Substitutions in a minibinder against a bacterial molybdopterin synthase sulfur carrier subunit

A phenylalanine on one strand is the landmark of this site on the molybdopterin synthase sulfur carrier subunit. Several side chains of an 83-residue helical minibinder gather around it, with a target arginine nearby and a tyrosine farther along the interface.

Target: MEVKVLFFASIRDITGMQNIGLQLADDTTVSGLRKELIRKYPKLKCTDTKCAVAVNQEYVADDQILSNGDEVALIPPVSGG

Starting binder: SFEIHEARVYFKVARQMFDEIEKEPTLNLIEKFFDTSMLTVNRLKEIKREDPGADKFIDIKGILKNIKESSEKAMKALEKVLQ

Predicted starting complex, target first:
């Protein structure tokens, strides 16, 4: 399946991108998404547990299962992480 | 625009965090609420600076009022958690 990942604020600075399409195994959770993003962008490791995640503009827990076409936003902490 | 969408996402998430604070306040959740609220305010300031007519697309005054009220209540919740 594919999700659209939005990179907000300081996360956009780290990745150099506004958003990406990300291919994931079916039934991947938000926790699995975090691991895949850190694998792709190792510099995100410093924000791993501190970033809130929104799926389709809803704040979600790490065990939330993702669906094809979901919009996933990473919301960084304000303090320098 | 992407910036307006970003501000909307921040605000919606902050409101949901606040609702959870009212149910079960924790230090981690309160900190995330204040961070997300600050991101909302800062993004709205940037949007207004770049487009003075942005109020046509996003209710800046209403959002700021809601954040002010929620932050006051969240500060009281923080005081209780720290006791």

Nothing here is measured: structures and binding effects alike are computational predictions. Each step alters the template, meaning the best design so far, and is compared with it. Residues belong to the binder unless marked as the target's.

The first step is p.Glu6Leu. On helix 1, Glu6 lies against target Phe8, hydrogen bonds to the backbone of target Ala9 and forms a salt bridge with target Arg12. With leucine in place, predicted binding falls sharply. It touches target Leu6 and Phe8 but can make neither polar interaction, the likely cost. Glu3 picks up the salt bridge, apparently without compensating.

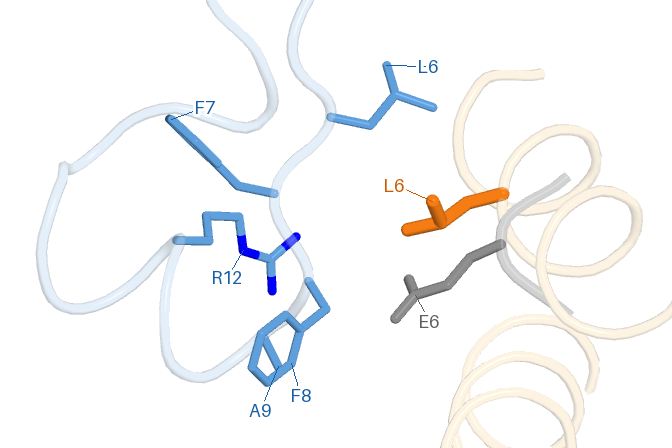
The p.Glu6Leu substitution by target Phe8, Ala9 and Arg12, with the old side chain gray, the new one orange and target residues blue. The close-ups each come from a single predicted structure, whose polar contacts are dashed; only those that persist from model to model count as bonds in the text.

Next come p.Phe2Ile, p.Lys12Leu and p.Asp35Glu. Phe2 touches target Phe8 and Gln18, Lys12 hydrogen bonds to target Gln57, and Asp35, on helix 2, meets target Pro77 and Val78. Predicted binding afterward is greatly reduced. No reliable bound arrangement emerges. Leucine cannot keep the lysine's hydrogen bond, but the blame could lie with any of the three.

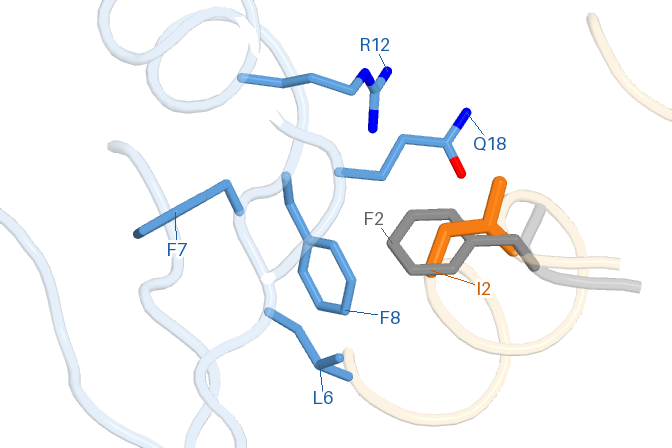
Position 2 with p.Phe2Ile, near target Phe8 and Gln18.

The next step combines p.Gln16Met, p.Lys32Met and p.Asp35Gln. Gln16 rests on target Glu58 and Tyr59 and hydrogen bonds to the latter's backbone, Lys32 grazes target Thr49, Lys50 and Tyr59, and Asp35 meets target Pro77 and Val78. The set yields a looser binder in the model. Both methionines contact target Tyr59, but the backbone bond disappears and Gln35 only skims target Val78. Either loss could matter.

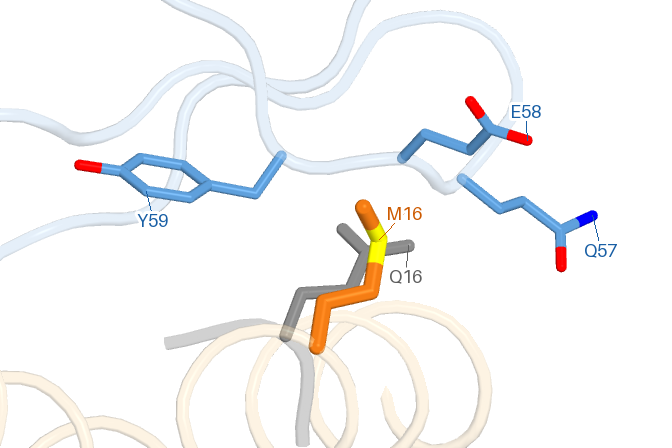
The p.Gln16Met substitution beside target Glu58 and Tyr59.

With p.Glu6Thr, a short polar residue replaces the glutamate that links target Ala9 and Arg12. Computed binding drops steeply. Thr6 keeps only the contact with target Phe8, and Glu3 again takes the salt bridge. A hydroxyl so near the helix backbone probably cannot reach the glutamate's partners.

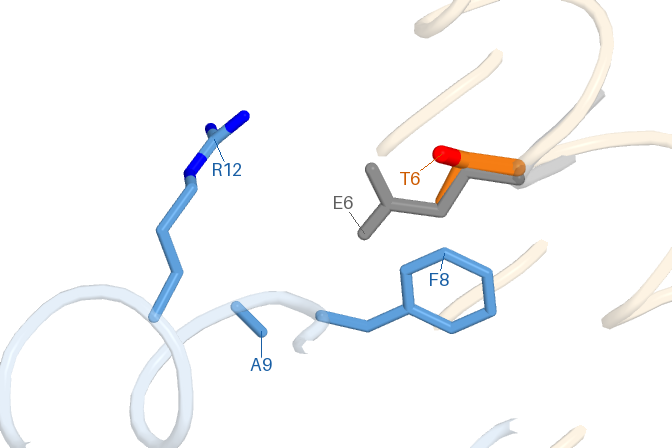
Target Phe8, Ala9 and Arg12 around p.Glu6Thr.

In p.Val13Ile, a helix 1 valine lying against target Tyr59 and Ile75 gains one carbon. Modelled binding is reduced. Ile13 touches target Ala54 and Tyr59 but leaves Ile75, while Leu39 loses target Pro76. The added bulk may shift the helices in an already snug spot.

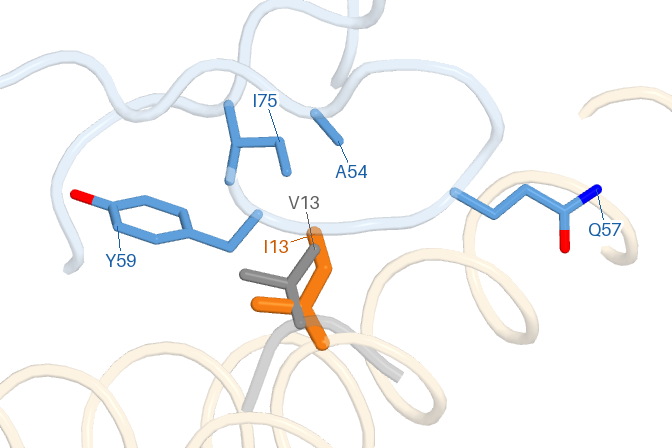
The p.Val13Ile substitution among target Ala54, Tyr59 and Ile75.

Then p.Glu6Val puts a small branched hydrocarbon in place of the carboxylate facing target Ala9 and Arg12. This yields a much looser predicted binder. Val6 touches only target Phe8, and Glu3 once more pairs with the arginine. Nonpolar contact seems a poor trade for the glutamate's two polar interactions.

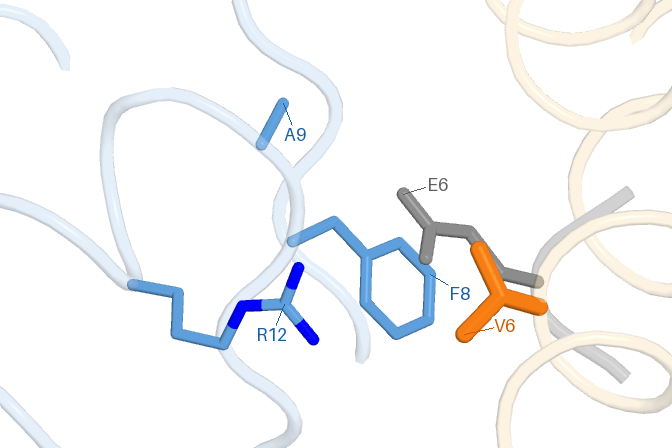
The p.Glu6Val substitution with target Phe8, Ala9 and Arg12.

Now p.Glu6Pro, p.Tyr10Glu and p.Arg43Lys arrive together. Glu6 holds target Ala9 and Arg12, Tyr10 lies on target Phe8 and Ile75, and Arg43, on helix 2, sits near the like charge of target Arg12. Predicted binding falls a long way, leaving no trustworthy complex. Proline removes the carboxylate and tends to disrupt helices, so it is a plausible culprit, though untested alone.

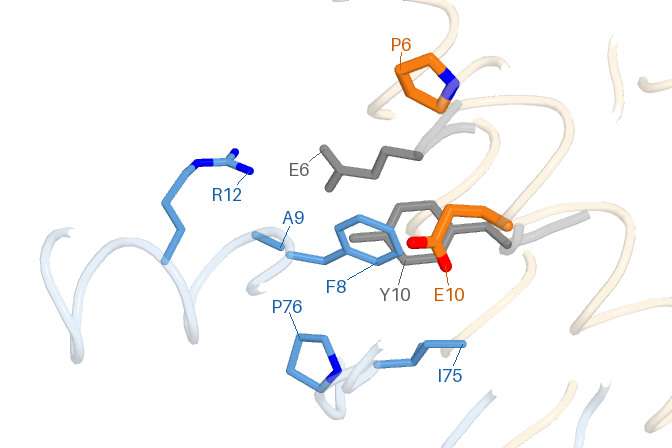
The variant with p.Glu6Pro and p.Tyr10Glu overlaid on the earlier design's pose, by target Phe8, Arg12 and Ile75.

The p.Leu39Ile substitution reshapes a helix 2 side chain that touches target Pro76 and Val78. Computed binding is weaker. Ile39 retains only target Val78, suggesting that branching closer to the backbone fits this loop less well.

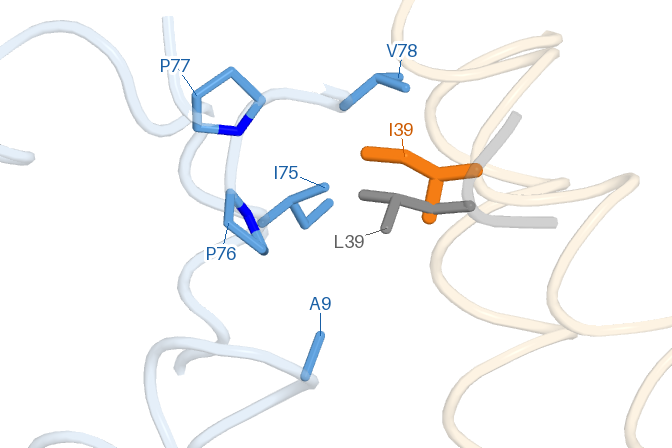
Target Pro76 and Val78 next to p.Leu39Ile.

With p.Gln16Asn, the amide that rests on target Glu58 and Tyr59 and bonds to the latter's backbone is shortened. The result is a looser binder, as modelled. Asn16 keeps the hydrogen bond but loses the packing, and Leu39 slips off target Pro76. Methionine had the packing without the bond, so glutamine may suit by supplying both.

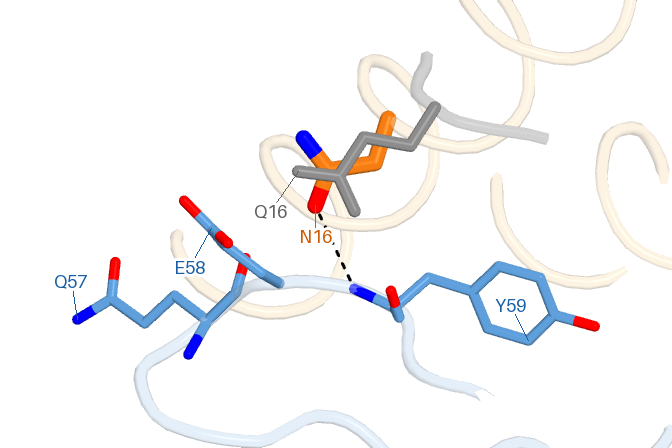
The p.Gln16Asn substitution alongside target Glu58 and Tyr59.

Next, p.Lys32Leu replaces the helix 2 lysine that only brushes target Thr49, Lys50 and Tyr59. Predicted binding rises, and this becomes the template. Leu32 settles against target Tyr59, and Phe2 gains target Leu6, although Leu39 loses target Pro76. Covering the ring with hydrocarbon probably helps, as may removing a positive charge near target Lys50.

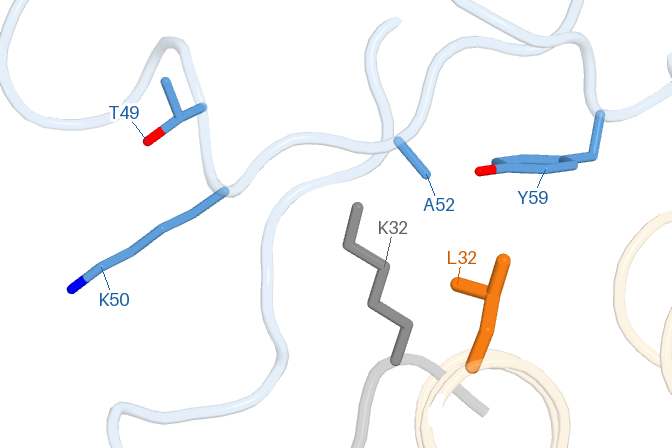
The p.Lys32Leu substitution near target Thr49, Lys50, Ala52 and Tyr59.

The following step joins p.Val9Ile, p.Thr26Ser and p.Val41Ile. Val9, on helix 1, touches target Phe8 and Gln57, while Thr26 in a loop and Val41 on helix 2 have no lasting target contact. Expected binding is reduced. Ile9 adds target Ala73, but Lys12 loses its hydrogen bond to target Gln57 and Leu32 leaves target Tyr59. Crowding at position 9 is possible, though the other two could alter the binder's fold.

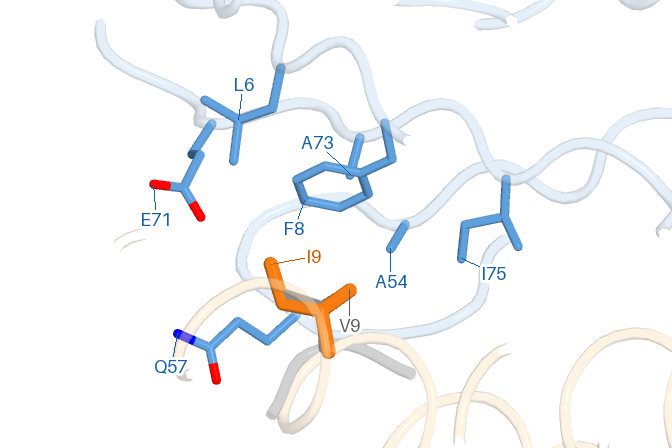
The p.Val9Ile substitution among target Phe8, Gln57 and Ala73.

Then come p.Leu29Thr, p.Arg43Met and p.Lys68Glu. In this template neither Leu29 on helix 2 nor Lys68 on helix 3 steadily touches the target, and Arg43 lies near target Arg12. The trio yields a tighter predicted binder and is carried forward. None of the new residues makes a stable target contact, but Leu32 gains target Ala52. Relief of repulsion between the arginines is a reasonable guess, though no substitution is isolated.

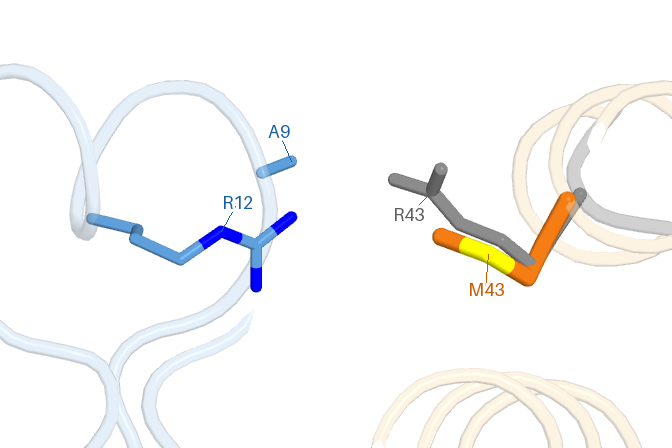
The p.Arg43Met substitution with target Ala9 and Arg12.

In p.Tyr10Trp, the helix 1 ring lying on target Phe8 and Ile75 grows larger. Modelled binding falls. Trp10 keeps both contacts and, along with Leu39, reaches target Pro76, but His5 loses its packing and Lys12 its hydrogen bond with target Gln57. The larger ring may nudge helix 1 out of place.

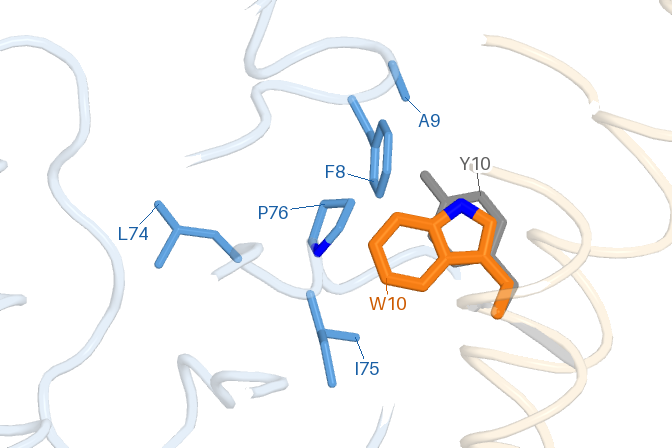
Target Phe8, Ile75 and Pro76 around p.Tyr10Trp.

The p.Phe2Ser substitution removes the ring at the start of helix 1 that touches target Phe8 and Gln18. Predicted binding is essentially unchanged, and the template keeps Phe2. Ser2 makes no persistent contact, so this packing at the rim apparently contributes little.

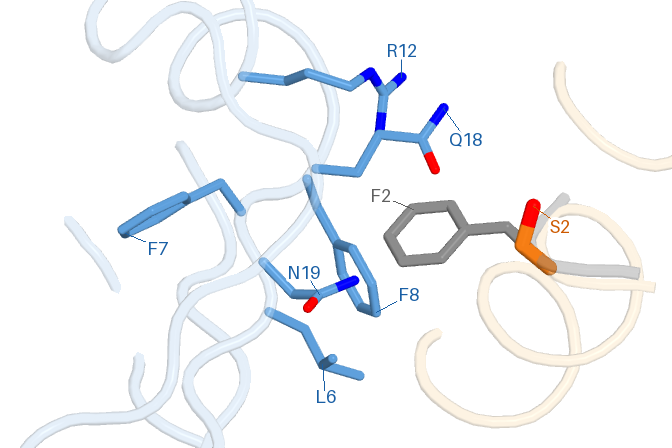
The p.Phe2Ser substitution near target Phe8 and Gln18.

With p.Tyr10Gln, a flexible amide replaces the ring against target Phe8 and Ile75. This yields a tighter binder in the calculation and becomes the template. Gln10 touches only target Phe8, while Asp35 gains a hydrogen bond to the backbone of target Val78 and Leu39 regains target Pro76. A slimmer side chain may let helix 2 settle against that loop.

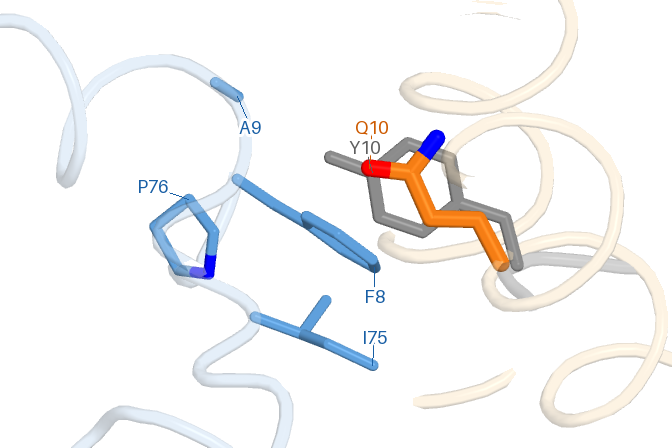
The p.Tyr10Gln substitution beside target Phe8, Ile75 and Pro76.

Next are p.Lys12Glu, p.Leu32Glu and p.Leu39Ala. Lys12 rests on target Gln57, Leu32 on target Ala52 and Tyr59, and Leu39 on target Pro76 and Val78. Predicted binding plunges, with no dependable placement of the binder. Charging one hydrophobic contact and truncating another are both likely costs, inseparable here from the charge reversal at position 12.

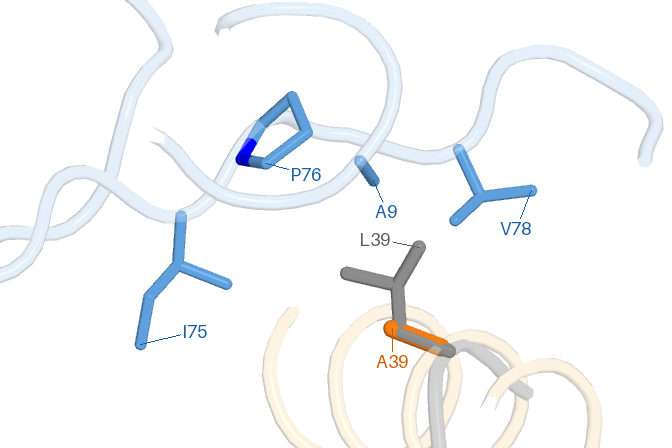
The variant with p.Leu39Ala overlaid on the earlier design's pose, by target Pro76 and Val78.

In p.Glu6Asp, the side chain engaging target Phe8, Ala9 and Arg12 keeps its charge and loses one carbon. Computed binding is greatly reduced, and the model finds no convincing complex. Charge alone appears insufficient, probably because the carboxylate needs glutamate's reach.

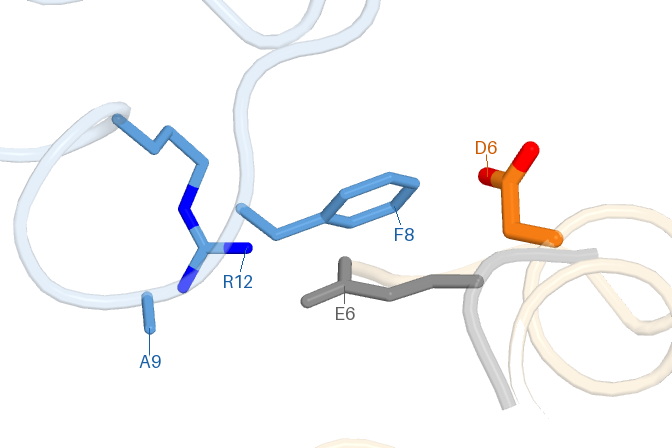
The p.Glu6Asp substitution facing target Phe8, Ala9 and Arg12.

Then p.Phe2His, p.Leu32Glu and p.Leu39Ile are combined. Phe2 touches target Leu6, Phe8 and Gln18, Leu32 meets target Ala52 and Tyr59, and Leu39 meets target Pro76 and Val78. The combination yields a far looser predicted binder whose position is uncertain. Position 2 tolerated serine and Ile39 was unfavorable alone, so suspicion falls on helix 2, including a carboxylate against a nonpolar patch.

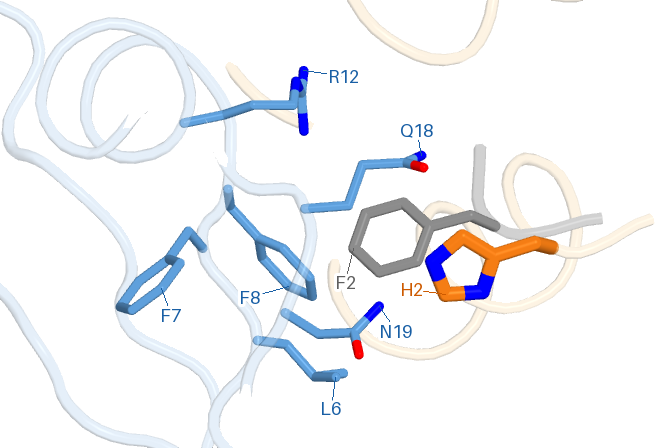
The variant with p.Phe2His overlaid on the earlier design's pose, near target Leu6, Phe8 and Gln18.

The best design overall carries p.Tyr10Gln, p.Leu29Thr, p.Lys32Leu, p.Arg43Met and p.Lys68Glu. It is predicted to bind far better than the start, with a confidently modelled interface.

Final binder: SFEIHEARVQFKVARQMFDEIEKEPTLNTIELFFDTSMLTVNMLKEIKREDPGADKFIDIKGILKNIEESSEKAMKALEKVLQ

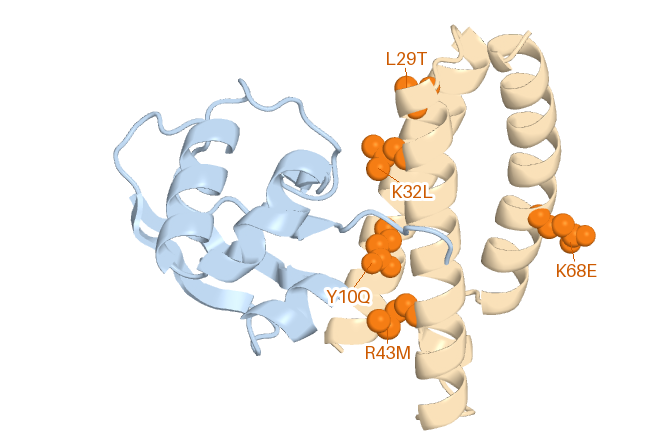
The final complex, with the target pale blue, the binder pale orange and side chains that differ from the start as orange spheres.

For this target, the predictions favor glutamate at position 6 above all, spanning the backbone of target Ala9 and the charge of target Arg12. Around target Phe8 and Ile75 they favor modest side chains, Val9, Gln10 and Val13, while the ring at position 2 seems dispensable. Target Tyr59 is best served by Gln16, with its length and hydrogen bond, and by hydrophobic Leu32. The target's Pro76 to Val78 loop suits Leu39 for packing and Asp35 for a backbone hydrogen bond.

They argue against shortening or neutralizing Glu6, adding bulk at position 10 or 13, and putting isoleucine at 39. On the weaker evidence of combined substitutions, they also discourage a larger residue at 9, a charge at 32 and a positive side chain beside target Arg12.